Interviewer: How does a small protein hold a surface that is oily in the middle and charged at the edges? That is the problem posed by this site on human-type nicotinamide/nicotinic acid mononucleotide adenylyltransferase 3 (isoform 3), an enzyme that helps make NAD. The binder is a minibinder of 75 residues. These are the two chains.

Target: MKSRIPVVLLACGSFNPITNMHLRMFEVARDHLHQTAVPELKLLCGADVLKTFQTPNLWKDAHIQEIVEKFGLVCVGRVGHDPKGYIAESPILRMHQHNIHLAKEPVQNEISATYIRRALGQGQSVKYLIPDAVITYIKDHGLYTKGSTWKGKSTQSTEGKTS

Starting binder: QRPFWFYPSGLFFLVYFTPDADDLPRMTRRARRLLRLLFAAFAKENGISEEERSELEEEALEQMDLLFRMYLASQ

Here is the predicted structure of the unmutated complex.
């Protein structure tokens, strides 16, 4: 027997960009799984992804079943979602709810990729909200400036950045 | 080459491992299967064309492999 409980987490969601709260999800899930001693690969997601299982024609039912039956799922909750309700509303999720782990982020906050993109577009600092390497990459590639897409650079600031 | 934390179409996958190299090949195969299941739904949600879907799927798989190598190097 290995001296540690092996767990692999695969996270999905919008990392545009990744934030320290996305990285927190891994720690919250790991703390939860250590208590459950689960030795397999699990999907890590926010409650927003769990909600998408009820979106019509988005997922094949066989794929949802494979995810929750064969892999298992750790859902880290945030304000504005009811993951227990999402499970209760779905026959597939209810049938496999023993493989769906609901973990709670103990420190609620409003840090999100949307907030980061808005703050950067307004010329505000995001230091300590996202990793320094991500900040450096954003600056080096001119991302998230007004009027630009993440794949392109804007050479023009429309307000307040020029004298 | 796009880093694993910048994919503005809303599809990113990050893998977190416990340190046990003996399990990594099996876990890599399982992670690739799970990624393909997720990508089938997320590509559809984002209205990605069939032609573009194949390219984006391969980028996602390459990004997952990069994260895997970065994790191993950090041990």
């Amino acid at each position: 027997m290995k001296s540690r409980i092996p767990v692999v987490l695969l996270a999905c969601g919008s990392f545009n960009p990744i934030t320290n709260m996305h990285l927190r999800m891994f720690e919250v899930a790991r703390d939860h799984l250590h208590q459950t001693a689960v030795p397999e690969l699990k999907l890590l997601c926010g409650a927003d992804v769990l909600k998408t299982f009820q979106t019509p024609n988005l997922w094949k039912d066989a794929h949802i079943q494979e995810i929750v039956e064969k892999f298992g799922l750790v859902c880290v909750g945030r304000v504005g979602h009811d993951p227990k309700g999402y499970i209760a509303e779905s026959p597939i999720l209810r049938m496999h709810q023993h493989n769906i782990h609901l973990a709670k982020e103990p420190v609620q906050n409003e840090i999100s990729a949307t907030y980061i993109r808005r703050a950067l577009g307004q010329g505000q600092s995001v230091k300590y909200l996202i990793p320094d390497a991500v900040i450096t990459y954003i600056k080096d590639h001119g991302l998230y400036t007004k009027g630009s897409t993440w794949k392109g650079k804007s050479t023009q600031s429309t307000e307040g950045k020029t004298s | 080459q796009r880093p694993f934390w910048f994919y503005p179409s809303g599809l990113f996958f990050l893998v977190y491992f416990t340190p046990d190299a003996d399990d990594l090949p099996r876990m890599t195969r399982r992670a690739r299967r799970l990624l393909r299941l997720l990508f089938a739904a997320f590509a559809k949600e984002n209205g990605i064309s069939e032609e573009e879907r194949s390219e984006l799927e391969e980028e996602a798989l390459e990004q997952m492999d990069l994260l895997f190598r970065m994790y191993l190097a950090s041990q």

Designer: The middle of the target's site is a set of strands, with V8, L9, L10, A11, C12, L41 and L43. Around them sit aromatic residues such as F26, W59 and F71, and charged ones such as R30, E40, E66 and K70. The starting binder lays a strand, residues 13 to 16, along the target's strand and packs its first helix beside it. All of this, structures and outcomes alike, is computed, and only experiments could confirm it.

Interviewer: Round one makes two swaps in the helix, R33->H and L37->E. What happens?

Designer: Together they are predicted to be strongly deleterious, so the starting design stays the best design so far. In it, the binder's R33 forms a salt bridge with the target's E66 and lies against F71, while L37 packs on H63, E66 and I67. With both swaps, the model no longer settles on a clear placement for the binder. A likely reason is charge: L37->E puts a negative side chain beside the target's negative E66. The pair can't be separated here, so neither swap takes the blame alone.

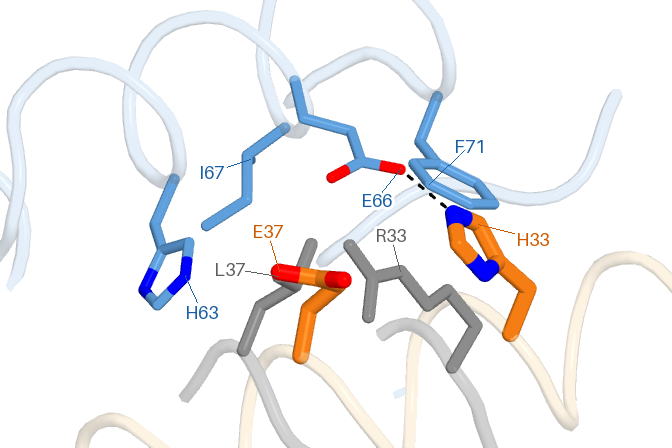
R33->H and L37->E near the target's H63, E66, I67 and F71, with the old side chains in gray, the new ones in orange and the target's residues in blue. Only one of the repeated predictions is pictured each time, with dashes for its possible hydrogen bonds; the text follows the consensus of the predictions, so the two can differ.

Interviewer: Next come P8->Y in the loop before the strand and L14->Q in the strand itself.

Designer: The pair is predicted to be neutral, and the starting design is kept. P8 has only a marginal contact with the target's N16, and Y8 finds nothing lasting. L14 pairs backbone to backbone with the target's A11 and rests its side chain on F26. Q14 keeps F26 but loses the pairing as the binder shifts. Elsewhere Y16 gives up its backbone bond with L9 and gains a hydrogen bond to E27. These gains and losses may roughly offset each other.

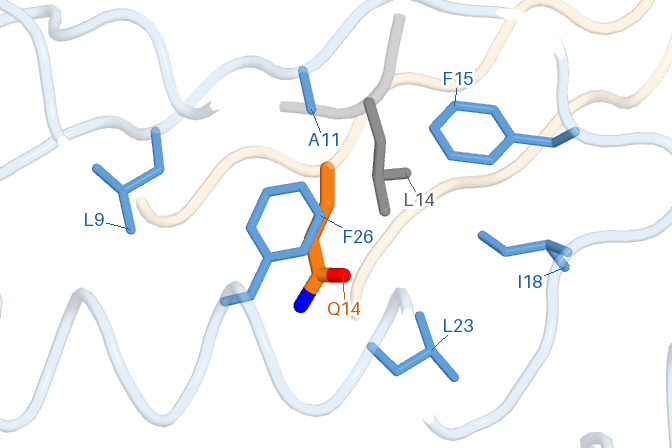
L14->Q, with the target's L9, A11, F15, I18, L23 and F26.

Interviewer: Now L37->N, on its own.

Designer: Computed binding goes down sharply, and the swap is dropped. This isolates the position: L37 sits against the target's H63, E66 and I67, and with N37 the predicted placement again becomes unclear. Asparagine carries no charge, so repulsion can't be the whole story. The loss of a nonpolar side chain beside I67 is an inference that fits both N and E here.

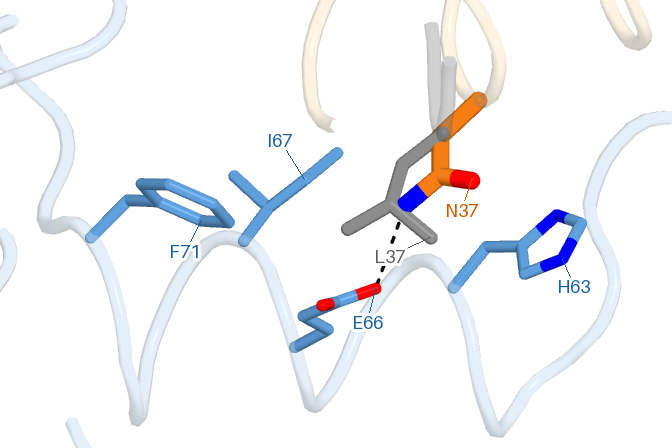
L37->N beside the target's H63, E66, I67 and F71.

Interviewer: Back to the strand, with L14->A.

Designer: It is predicted to be neutral, and the best design so far is unchanged. A14 keeps both the backbone bond with the target's A11 and a contact with F26, though the pose moves somewhat. Alanine is smaller but still nonpolar, which probably lets it stay comfortable there.

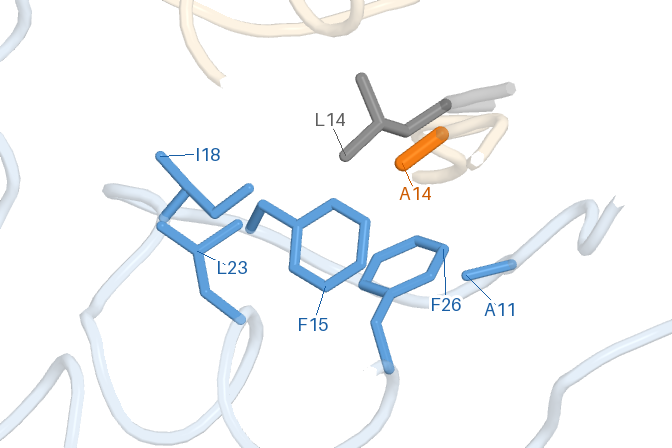
L14->A, with the target's A11, F15, I18, L23 and F26.

Interviewer: R30->K keeps the positive charge on the helix. Does the binder notice?

Designer: Hardly: computed binding stays about level, and R30 is retained. The contacts do change. R30 has a salt bridge with the target's E40, a side-chain hydrogen bond to the backbone of K70, and packing on F71. K30 instead lies on L41, and Y16 also loses its packing on L9. The contacts alone don't explain why so much can go at so little predicted cost.

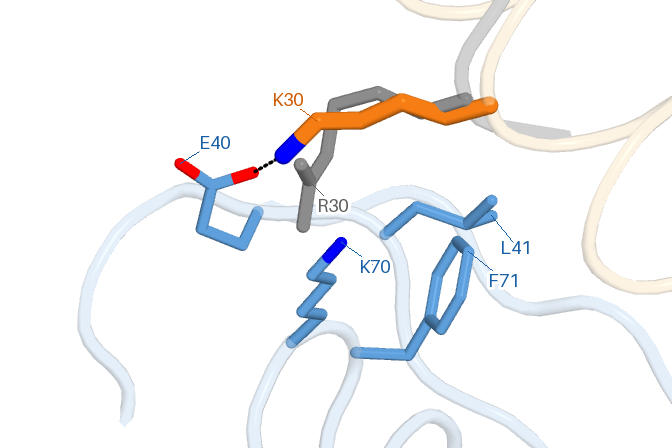
R30->K, with the target's E40, L41, K70 and F71.

Interviewer: R2->K, near the start of the chain?

Designer: No real change is predicted, and the swap isn't carried forward. Neither R2 nor K2 has a lasting contact with the target, and both are positively charged. A like-for-like swap away from the interface has little to act on.

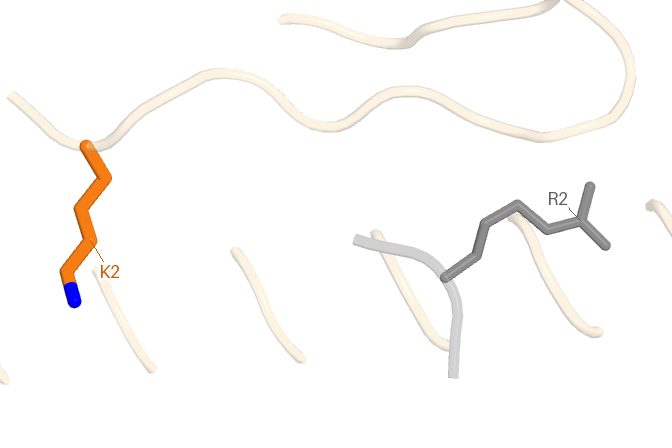
R2->K, with the old binder laid onto the new pose and no target residue close enough to be drawn.

Interviewer: Then two swaps to isoleucine, F12->I and V15->I.

Designer: Predicted neutral as a pair, so both are left out. I12 still packs on the target's F15, as F12 does. V15 packs on L10, whereas I15 only grazes V8 and L9. L11 picks up a contact with C12. All four side chains are nonpolar, which may be why the exchange is tolerated.

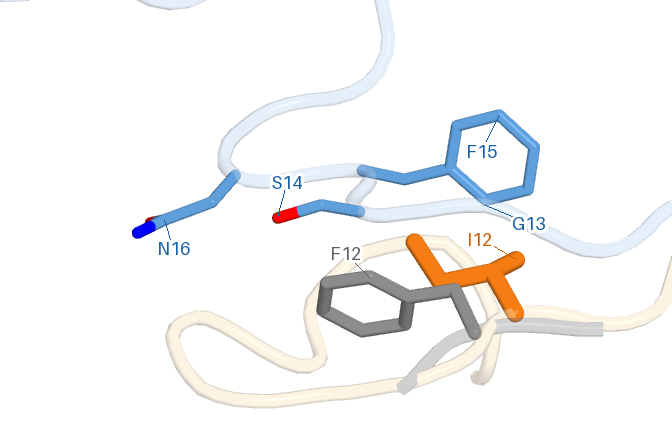
F12->I, with the target's G13, S14, F15 and N16.

Interviewer: A40->Q and F42->Y both sit on the helix. How do they fare?

Designer: Together they leave computed binding about where it was, and the starting design remains in place. Position 40 has only a slight contact with the target's H63, before and after. F42 packs on C12 and V49, while Y42 is left with a faint touch on S14. The pose shifts, Y16 loses its packing on L9, and A41 loses L58 but not W59. Since losing F42's contacts costs so little, they may not contribute much, though A40->Q could be masking an effect.

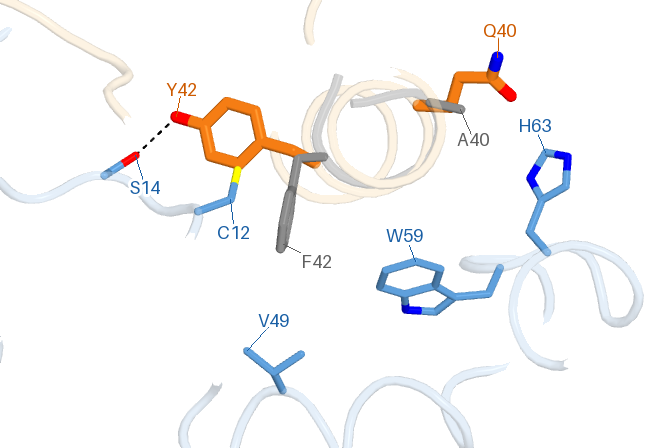
A40->Q and F42->Y, with the target's C12, S14, V49, W59 and H63.

Interviewer: One position along, A41->L makes a small nonpolar residue larger.

Designer: It is predicted to be strongly deleterious, so A41 stays. A41 packs on the target's L58 and W59, and with L41 the model finds no dependable placement. The polarity is much the same, so size is the likeliest problem: the space facing L58 and W59 seems to suit a small side chain.

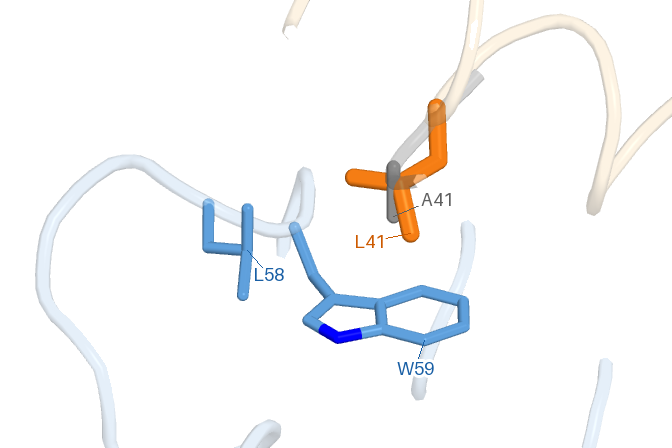
A41->L, with the target's L58 and W59.

Interviewer: L14->W goes the other way from alanine, and it comes with F42->M.

Designer: The two are predicted to be neutral, and neither is adopted. W14 keeps the backbone bond with the target's A11 and the contact with F26, and adds I18. M42 has no lasting contact, where F42 had C12 and V49, and Y16 again loses its packing on L9. The extra nonpolar contact at 14 may balance what goes missing elsewhere, but the pair can't show that.

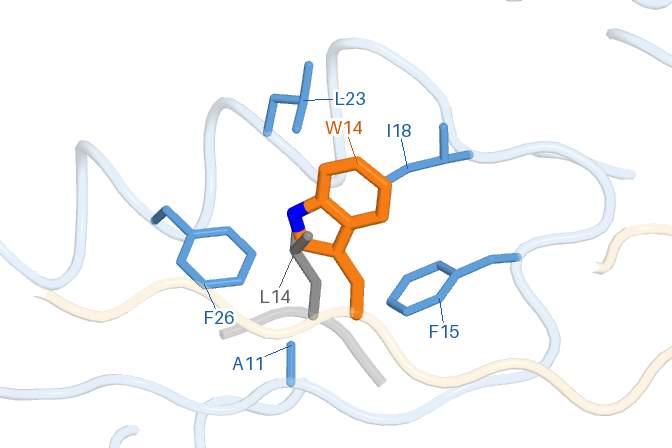
L14->W, with the target's A11, F15, I18, L23 and F26.

Interviewer: And L14->N, a short polar side chain?

Designer: Also predicted neutral, with nothing carried forward. N14 stays on the target's F26 but loses the backbone bond with A11. The pose shifts, and Y16 no longer packs on L9. Much of this side chain's surroundings may be forgiving, since a polar residue is accepted about as well as a nonpolar one.

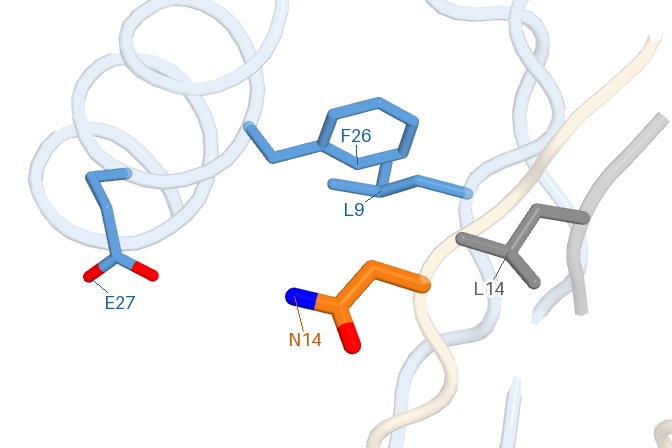
L14->N, with the old binder laid onto the new pose and the target's L9, F26 and E27.

Interviewer: Proline is a harsher test. The round pairs L14->P with P8->G.

Designer: Even so, computed binding is about the same, and the best design so far still stands. P14 has no lasting contact with the target, and Y16 loses both its backbone bond with L9 and its packing there. G8 has a slight contact with F15, and L35 gains one with L10. Proline can't offer a backbone hydrogen to a strand partner, so some loss of pairing is unsurprising. Why the overall prediction holds up isn't clear from the contacts.

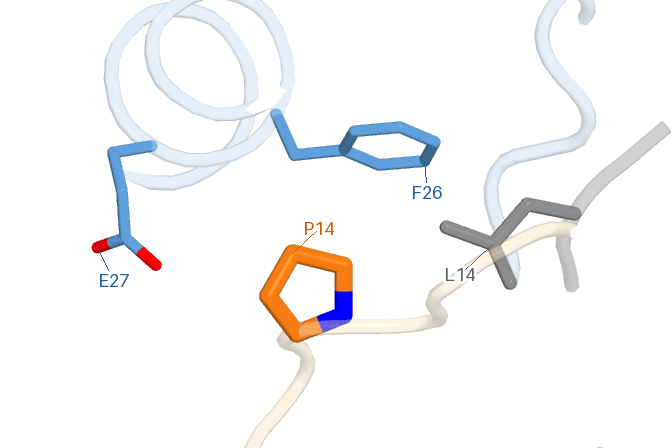
L14->P, with the old binder laid onto the new pose and the target's F26 and E27.

Interviewer: T18->V is at the end of the strand, and M64->N is on the second helix.

Designer: The pair is predicted to be neutral and is set aside. T18 bonds to the backbone of the target's V7 through both its own backbone and its side chain. V18 can't make that side-chain bond, and packs on V8 instead. M64's slight contact with L10 disappears with N64. Y16 loses its backbone bond with L9, while K44 gains packing on N57. A nonpolar contact may be standing in for a polar one at 18.

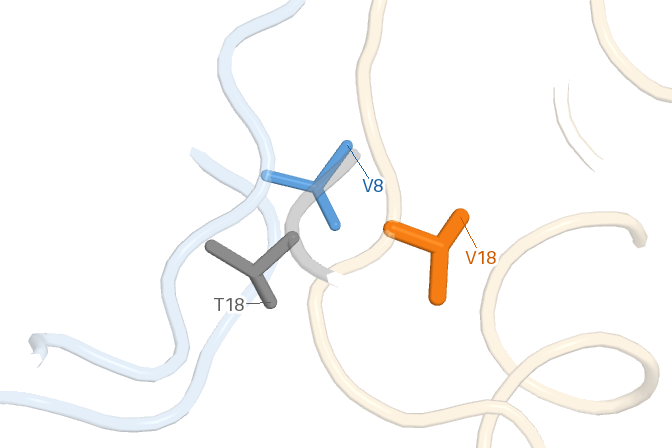
T18->V, with the old binder laid onto the new pose and the target's V8.

Interviewer: Y16 keeps coming up. What does Y16->M do?

Designer: It is predicted to be beneficial, and it becomes the best design so far, so M16 is carried forward. Y16 has a backbone bond with the target's L9, packs on L9, F26 and R30, and makes a hydrogen bond to R30. M16 keeps the backbone bond and F26, and gives up the rest. L11 now reaches C12, and K44 packs on N57. Methionine is nonpolar and flexible, which plausibly suits F26, but the contact list doesn't show why losing the bond to R30 should help.

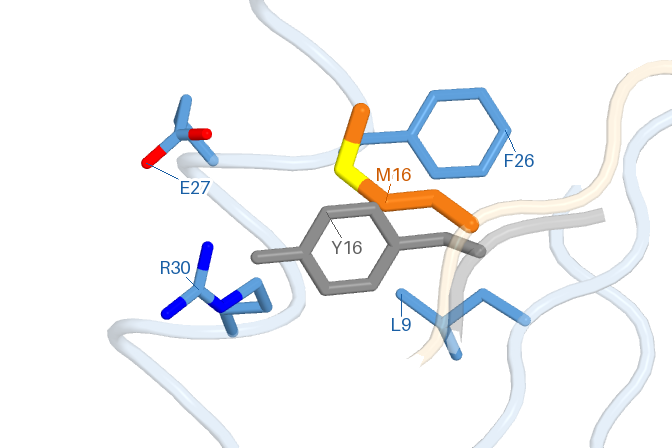
Y16->M, with the target's L9, F26, E27 and R30.

Interviewer: With M16 in place, D23->F puts a large aromatic at the start of the helix.

Designer: Computed binding goes down, though not as drastically as with the L37 swaps, and D23 is restored. D23 has only a marginal contact with the target's P39, and F23 finds no lasting partner. L11 loses C12, F13 loses L10 and K44 loses N57. A big nonpolar side chain with nothing to pack on probably brings no benefit, but how it disturbs those distant contacts is unclear.

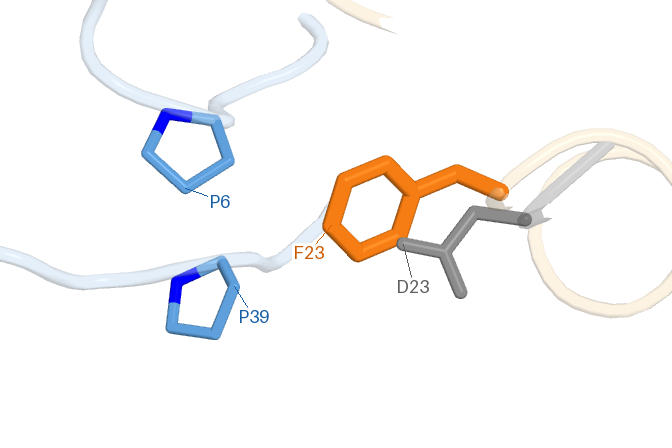
D23->F, with the target's P6 and P39.

Interviewer: F17->V and A41->M come next, again on top of M16.

Designer: As a pair they are predicted to be deleterious, and both are dropped. F17 packs on the target's V8, and V17 has only a weak touch there. M41 keeps L58 and W59, but L38 loses C12. T18 gains P6. Valine's smaller size is a plausible reason for the weaker contact at 17, and M41 may be crowding its surroundings, but the round can't divide the loss between them.

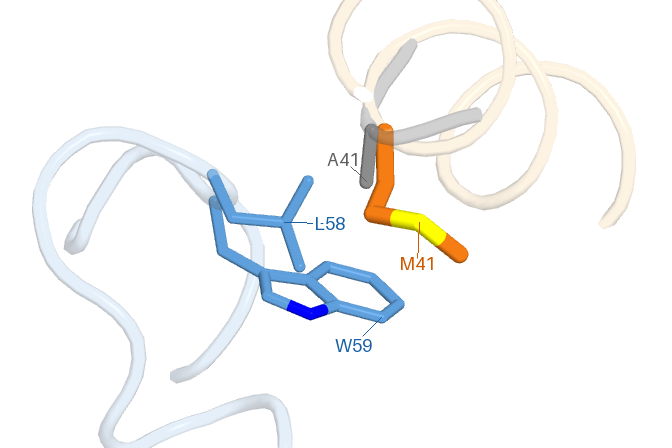
A41->M, with the target's L58 and W59.

Interviewer: L11->G and L38->V both trim a leucine. Does that hurt the nonpolar packing?

Designer: The pair is predicted to be beneficial, and both swaps join M16 in the new best design so far. V38 keeps all of L38's contacts, with the target's C12, L43 and W59. G11 gives up the side-chain contact with C12, and its backbone now bonds with F15. The pose shifts: P8 gains a backbone bond with I18 and packs on V134 and Y137, while F12 leaves F15. Smaller side chains may let the loop and helix settle closer, but credit belongs to the pair.

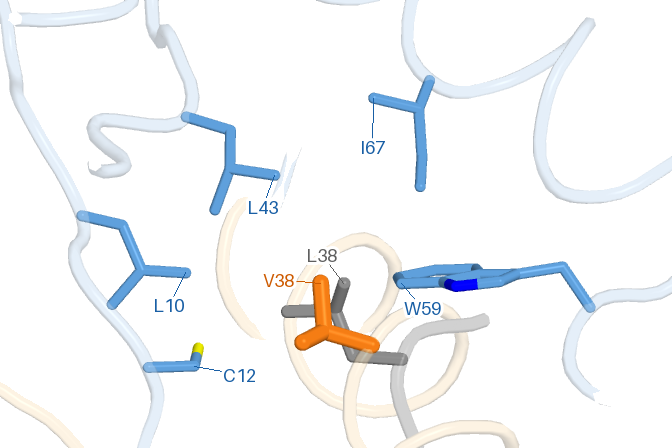
L38->V, with the target's L10, C12, L43, W59 and I67.

Interviewer: F13->Y adds just one hydroxyl group. Is that tolerated?

Designer: No, it is predicted to be strongly deleterious, and F13 is kept. F13 packs on the target's L10 and C12, while Y13 has no lasting contact. The pose shifts, P8 loses I18, V134 and Y137, and V15 picks up L10. The added polar group probably sits poorly in a nonpolar spot.

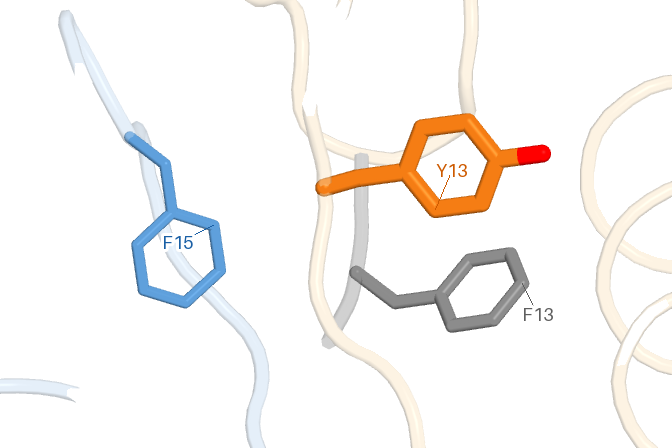
F13->Y, with the old binder laid onto the new pose and the target's F15.

Interviewer: Last of the swaps to discuss: G10->D in the loop, with F17->Y.

Designer: Together they are predicted to be deleterious, and neither is kept. G10's backbone bonds with the target's F15. D10 instead packs on K153, and its side chain bonds to the backbone of S154. Y17 packs on V8, where F17 has slight contacts with V7 and V8. P8, however, loses I18, V134 and Y137. Opposite charges may draw D10 towards K153, but that gain doesn't seem to repay what the loop loses.

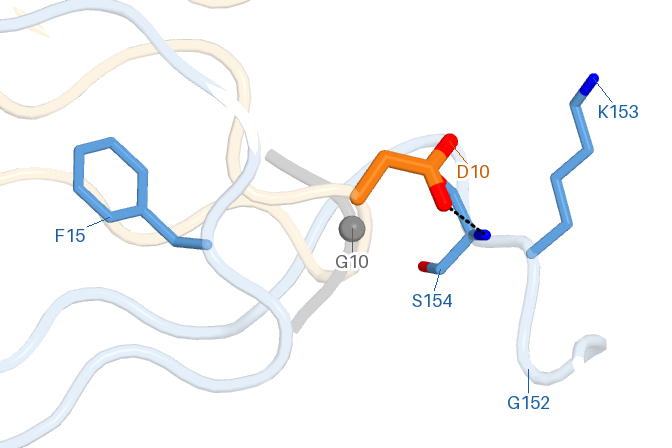
G10->D, with the target's F15, G152, K153 and S154.

Interviewer: So which design comes out on top?

Designer: The one with Y16->M, L11->G and L38->V. Its computed binding is far above the starting design's, and its predicted interface is confident.

Final binder: QRPFWFYPSGGFFLVMFTPDADDLPRMTRRARRLLRLVFAAFAKENGISEEERSELEEEALEQMDLLFRMYLASQ

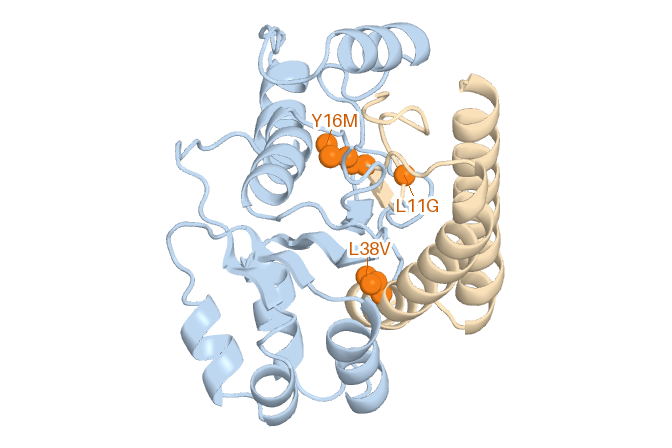
The whole final complex, with the target in pale blue, the binder in pale orange, and the side chains that differ from the start as orange spheres.

Interviewer: What does this target want from a binder, then?

Designer: The predictions favor a nonpolar centre with a few well-placed polar contacts around it. At 37, they favor keeping leucine against the target's H63, E66 and I67, since asparagine alone is heavily penalized and glutamate fails in a pair. At 13, they favor phenylalanine on L10 and C12, without tyrosine's hydroxyl. At 41, they favor a small residue facing L58 and W59: leucine is costly alone, and methionine does poorly alongside another swap.

At 16, methionine on F26 is favored over tyrosine. Valine at 38 and glycine at 11 look good together, though their separate shares are unknown. The loop at 8 to 11 seems best left to meet the target through its backbone, near F15 and I18, with the caution that G10->D was tried only with F17->Y. Position 14 is forgiving, accepting A, N, Q, W and even P, some of them in pairs, so it offers little to gain from those choices. At 30, lysine does about as well as arginine. What to avoid, on these predictions, is polar side chains at 13 and 37, extra bulk at 41, and a large aromatic at 23, where it finds nothing to hold.